# Side-chain swaps in a minibinder against UPF0235 protein DRR08_17095

This site on the gammaproteobacterial UPF0235 protein DRR08_17095 presents extended strands whose backbone needs hydrogen-bond partners and whose side chains mix hydrophobic groups with positive charges. A binder has to accommodate all of these at once. The structures and outcomes described here were computed, and none was measured in the laboratory.

Target sequence: MDNYQLPITNYQLPITNYQLPITKNGEKVMTFYHWEGEDLVLFVHVQPRASRAGIVGVHGDKLKVKITSAPVDGQANADVCKLFSKVFGVAKSRIVLRSGHTSRDKCFCIKSPKNLPDLIASPMRISR

Starting minibinder, 77 residues: DTYTLTFTIYPDGSVDVELPNPPPGPLDPEDKRLIERAIREMRRIVREMYRRGELTREQFRNLMEALRELLQFVRNQ

Predicted structure:
Amino acid sequence: MDNYQLPITNYQLPITNYQLPITKNGEKVMTFYHWEGEDLVLFVHVQPRASRAGIVGVHGDKLKVKITSAPVDGQANADVCKLFSKVFGVAKSRIVLRSGHTSRDKCFCIKSPKNLPDLIASPMRISR
Amino acid sequence: DTYTLTFTIYPDGSVDVELPNPPPGPLDPEDKRLIERAIREMRRIVREMYRRGELTREQFRNLMEALRELLQFVRNQ
Repeated sequence: MDNYQLPITNYQLPITNYQLPITKNGEKVMTFYHWEGEDLVLFVHVQPRASRAGIVGVHGDKLKVKITSAPVDGQANADVCKLFSKVFGVAKSRIVLRSGHTSRDKCFCIKSPKNLPDLIASPMRISR
Repeated sequence: DTYTLTFTIYPDGSVDVELPNPPPGPLDPEDKRLIERAIREMRRIVREMYRRGELTREQFRNLMEALRELLQFVRNQ
């Protein structure tokens, strides 16, 4: 394999990945996050125009957050990044908006968070 | 997002078995049962993949060992 690895963003690319949904009574169990290596992926619902910024709680398959800004998309995204920088203990540059730039439903990637709120656990991983 | 049990096979022959979004804190008995059932089902899937020739002997062995270890880990939670 000649040098297709990407040294600073590189993680070993898989040749096979298989996912088995966990079900209860025949229905998939939903959650608001998963880990990709050391990076945390979050599915978020944003409530603007709140009196205070903060994490509200888990609502189904979303983490509900509130921000103080009006629903102008650029400001809302910036405000969520500011909140997450504080909560997860990382610089804003390590918080990447993956989707939902113009939607209240957004997907963020938090690169190697230093702190985790009680709602989020580290992955259970066995390597061989 | 879906609560999942996942395996990954890498080009270097290594494997990961992962629960990438486990519930926080100590597992309650219902969570243990759901996770244990998923591990047993994944072991069945991996055996079937091997029977069909979809895994090398080494990949099969590594996956089955990783799943057994994960099951023991979950039971000890």

In the starting model, the binder's first strand paired with the target's Ile15–Leu20 stretch and its second with Met124–Arg128, while two helices added side-chain contacts. Each round made a swap in the template, meaning the best design so far, and was compared with it.

## 1. E69Y

Glu69, in the binder's second helix, lay against target Ile126 and formed a salt bridge with Arg128. With tyrosine there, the design scored far below the template and had no reliably modelled complex. Losing the negative charge beside the arginine was a likely cause.

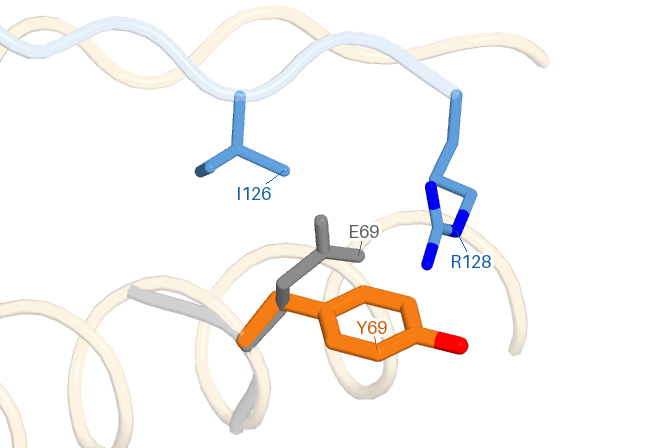
E69Y overlaid on the earlier pose near Ile126 and Arg128, with the old side chain gray, the new one orange and target residues blue. In every panel, a dashed line is a polar contact in that particular model; only those that persist from model to model count as bonds in the text.

## 2. D1V

The binder's N-terminal Asp1 touched target Thr31, His34 and Phe43, hydrogen-bonding to His34 and, through its backbone, to Thr31. Valine made the modelled interaction stronger, and this design became the template. Val1 kept the Thr31 and Phe43 contacts and exchanged His34 for Tyr33, although binder Thr8 and Ile9 lost some contacts. A compact nonpolar group probably suited these aromatic neighbours better than a carboxylate.

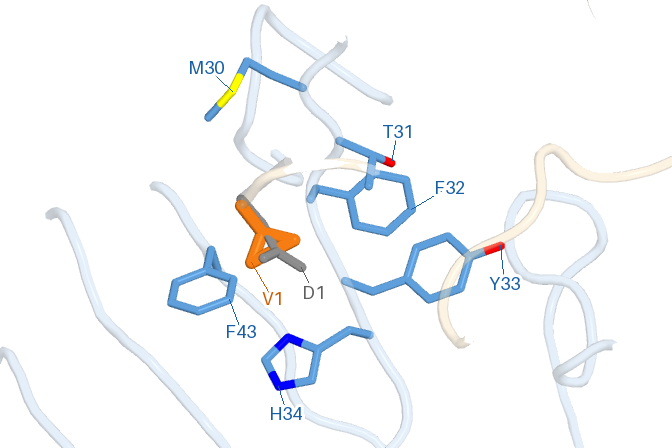
D1V with target Thr31, Tyr33, His34 and Phe43.

## 3. F7W

In the binder's first strand, Phe7 rested against target Tyr18 and paired with its backbone. The predicted effect of tryptophan was strongly negative. No dependable binding arrangement emerged, perhaps because the larger ring could not fit without disturbing the strand.

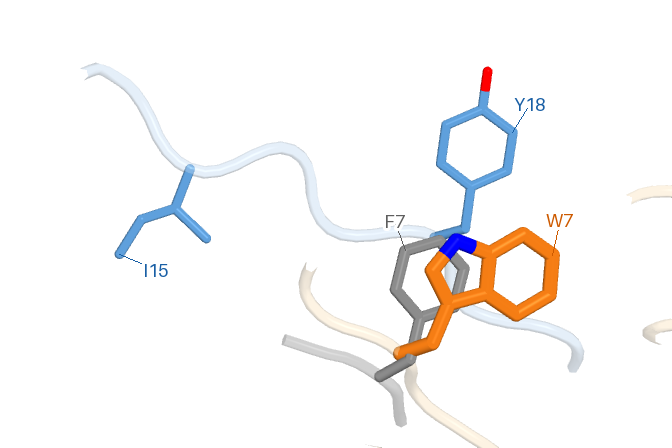
F7W with target Ile15 and Tyr18.

## 4. V15I

Val15, in the binder's second strand, met target Arg128 through both packing and backbone hydrogen bonding. The isoleucine variant scored far below the template, and its placement on the target was uncertain. Even one extra carbon may have crowded this end of the pairing.

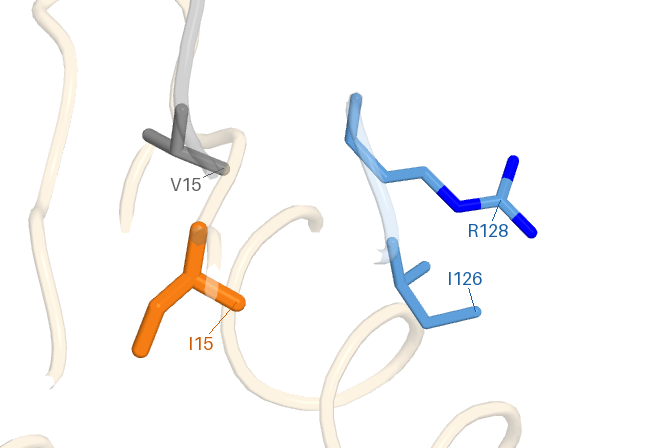
V15I overlaid on the earlier pose near target Ile126 and Arg128.

## 5. V17I

Further along that strand, binder Val17 paired with the backbone of target Ile126. Isoleucine made the modelled interaction much weaker, leaving no trustworthy complex. A backbone contact alone did not explain this, though the larger side chain might have strained the binder's own packing.

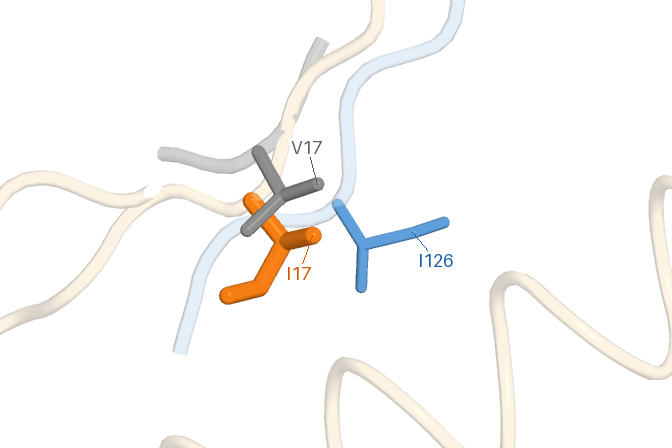
V17I beside target Ile126.

## 6. E41D

Glu41, in the binder's first helix, leaned on target Leu20. Shortening it to aspartate had a negative predicted effect. Asp41 only grazed Leu20, and binder Glu18, Leu27 and Glu65 lost contacts with target Pro123, Met124 and Arg128, respectively. Since the charge was unchanged, glutamate's reach was probably what mattered.

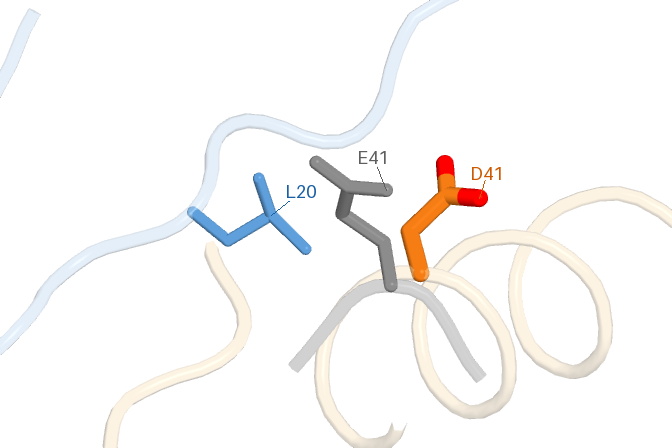
E41D beside target Leu20.

## 7. V1L

The template's Val1 touched target Thr31, Tyr33 and Phe43. With leucine in its place, the design scored far lower. Leu1 kept those contacts and the Thr31 backbone bond while also reaching Phe32 and His34, so missing contacts did not explain the drop. The position may have favored valine's compact shape over nonpolar bulk in general.

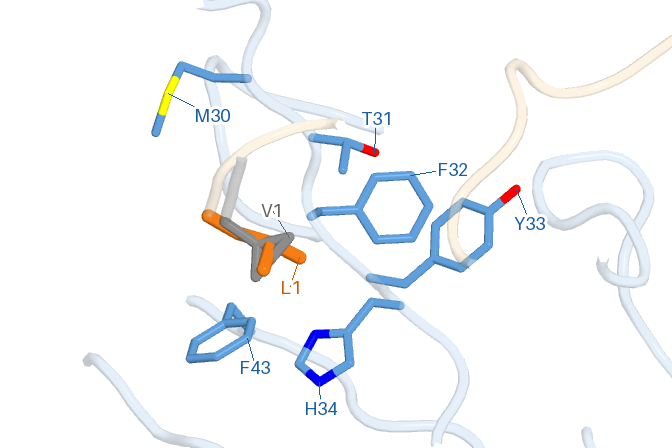
V1L with target Thr31, Phe32, Tyr33, His34 and Phe43.

## 8. S14L

Ser14, in the binder's second strand, made only glancing contact with target Arg128. The leucine variant scored about level with the template, which was retained. Leu14 lay against Arg128, binder Met49 reached target Tyr18, and binder Arg68 no longer sat near the like-charged Arg128. These seemingly helpful changes brought no clear predicted gain.

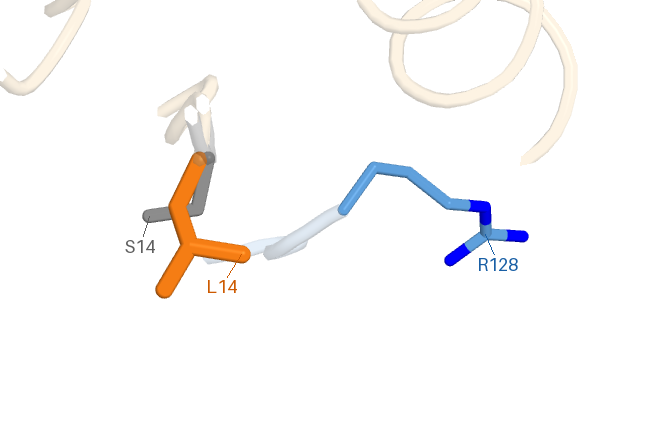
S14L beside target Arg128.

## 9. A38I

Ala38, in the binder's first helix, set its methyl group against target Ile22. Isoleucine had a large negative predicted effect, and the complex could not be modelled with confidence. The gap between helix and target was probably too narrow for a branched side chain.

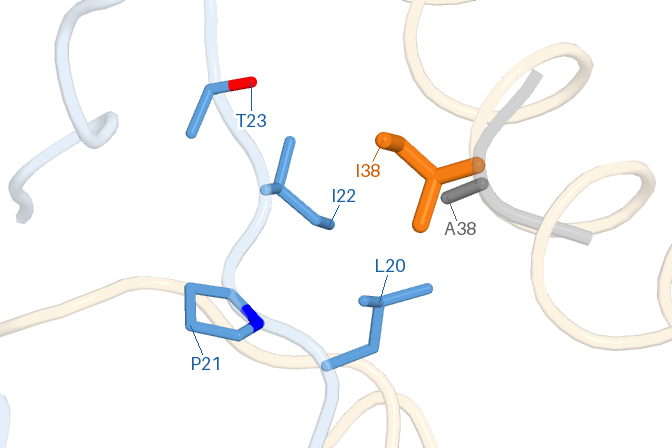
A38I with target Leu20, Pro21, Ile22 and Thr23.

## 10. Y3L

Binder Tyr3, in the N-terminal loop, touched target Ile22 and Val29 and hydrogen-bonded to both backbones. The leucine variant scored above the template and replaced it, carrying D1V + Y3L forward. Leu3 kept the same contacts, while binder Thr4 gained one with target Gln19 and Glu18 lost one with Pro123. The contacts offered no clear explanation, but leucine may have fitted its aliphatic neighbours better than a phenol ring.

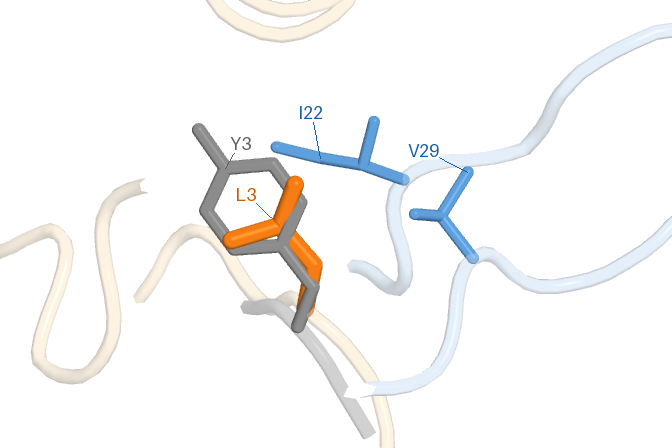
Y3L with target Ile22 and Val29.

## 11. L19E

Leu19, in the binder's second strand, paired with the backbone of target Met124 and pressed against that residue. Glutamate made the modelled interaction far weaker, and no convincing arrangement was found. The likely cost was placing a charge in a hydrophobic contact.

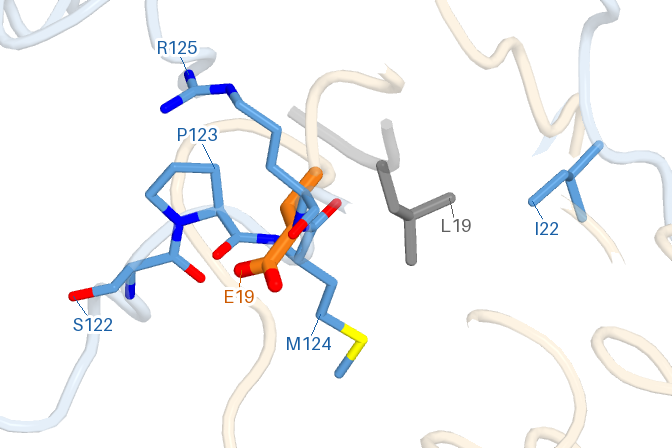
L19E overlaid on the earlier pose near target Ile22, Pro123 and Met124.

## 12. E69R

Binder Glu69 still contacted target Ile126 and formed its salt bridge with Arg128. Arginine at this position scored far below the template, with no reliable placement. Like tyrosine, it removed the carboxylate, and it would also be expected to repel Arg128. Both results suggested a need for negative charge here.

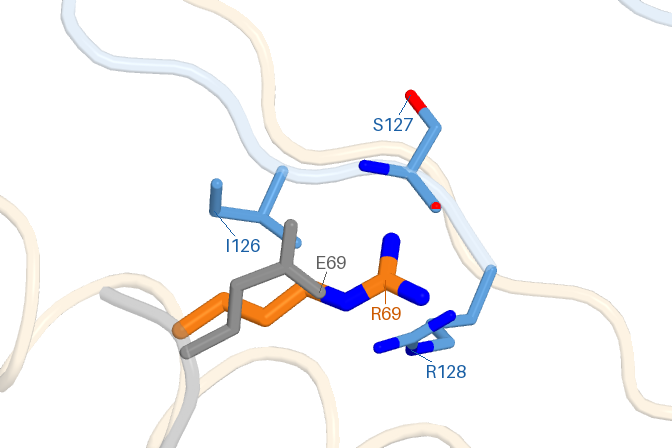
E69R overlaid on the earlier pose near target Ile126, Ser127 and Arg128.

## 13. E65D

Glu65, in the binder's second helix, lay against target Arg128, though without the salt bridge seen in the starting model. The predicted effect of aspartate was roughly neutral, so the template stayed. Asp65 hardly reached Arg128, and binder Arg68 was no longer close to that arginine. Direct packing from position 65 appeared dispensable, at least with the charge preserved.

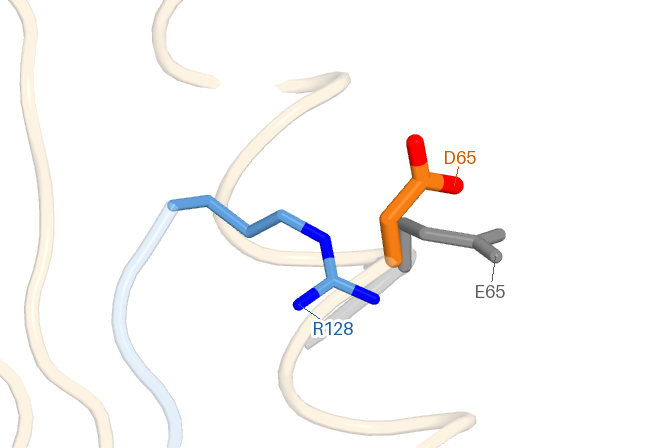
E65D beside target Arg128.

## 14. E18R

From the binder's second strand, Glu18 touched target Arg125 and formed a salt bridge with it. Reversing the charge with arginine weakened the modelled interaction sharply. The complex became uncertain, probably because an attraction had turned into a repulsion.

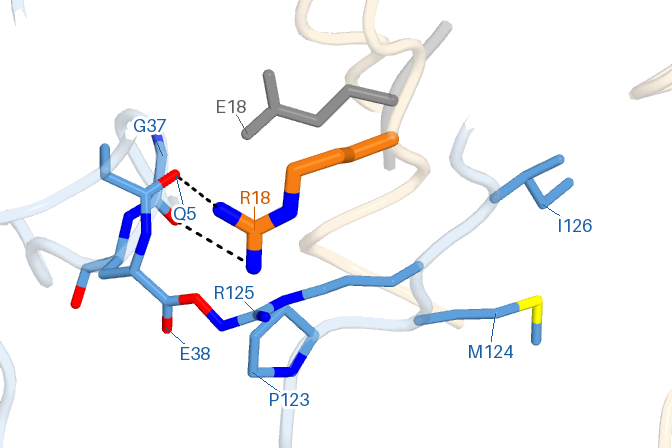
E18R with target Pro123, Met124, Arg125 and Ile126.

## 15. A66T

Ala66, in the binder's second helix, sat against target Ile126. The threonine design scored far below the template and yielded no dependable model of binding. Threonine may have crowded Ile126 and put a hydroxyl in nonpolar surroundings, and it also favors helices less than alanine does.

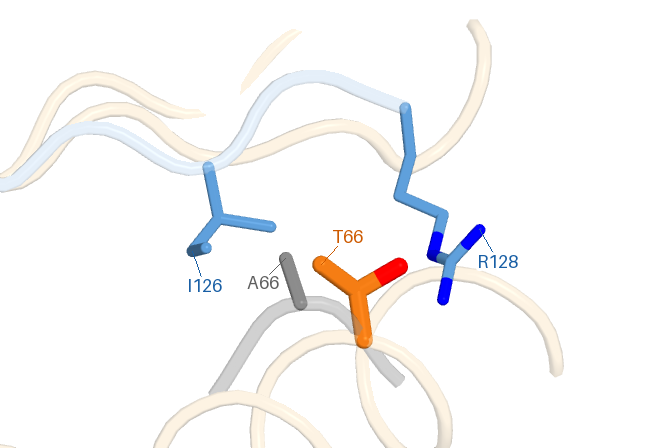
A66T overlaid on the earlier pose near target Ile126 and Arg128.

## 16. F7P

Binder Phe7 still provided packing and backbone pairing with target Tyr18. For proline, the predicted effect was strongly negative, with no credible docked structure. Proline lacks both the aromatic ring and the backbone NH used in strand pairing. Together with the tryptophan result, this suggested a close fit for phenylalanine.

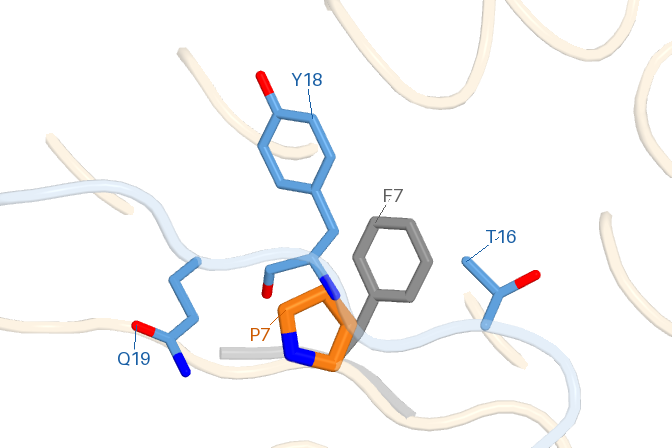
F7P overlaid on the earlier pose near target Thr16, Tyr18 and Gln19.

## 17. E65A

The template retained Glu65 against target Arg128. Trimming it to alanine made the modelled interaction much weaker and left the binder's position unresolved. Because aspartate had been tolerated with little contact, the lost negative charge near target Arg128 and binder Arg68 was the likelier cause.

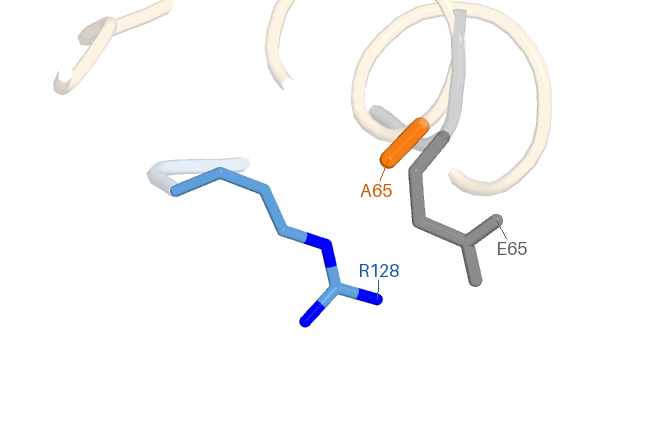
E65A overlaid on the earlier pose near target Arg128.

## The final design

The best design carried D1V + Y3L. It scored far above the starting minibinder, and its interface was predicted with confidence.

Final sequence: VTLTLTFTIYPDGSVDVELPNPPPGPLDPEDKRLIERAIREMRRIVREMYRRGELTREQFRNLMEALRELLQFVRNQ

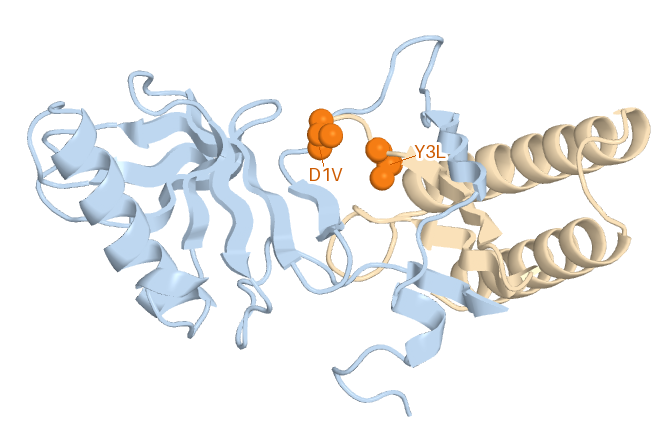
The whole final complex, with the target pale blue, the binder pale orange and the side chains that differ from the start as orange spheres.

## What this target wants from a binder

The predictions favored backbone pairing along both target strands, supported by closely sized side chains. On the binder, that meant Phe7 against target Tyr18, Leu19 against Met124, valines at 15 and 17, and alanines at 38 and 66 facing Ile22 and Ile126. At the N-terminus, they favored valine at position 1, beside target Tyr33 and Phe43, and leucine at 3, beside Ile22 and Val29. Binder Glu41 appeared to need its length to reach target Leu20.

The models also favored acidic partners for the target's arginines: Glu18 for Arg125, and Glu69 plus either acid at 65 for Arg128. They argued against removing or reversing these charges, enlarging the closely fitted side chains, or putting proline at 7 or a charge at 19. Extra contacts alone, as with leucine at 1 or 14, brought no predicted benefit.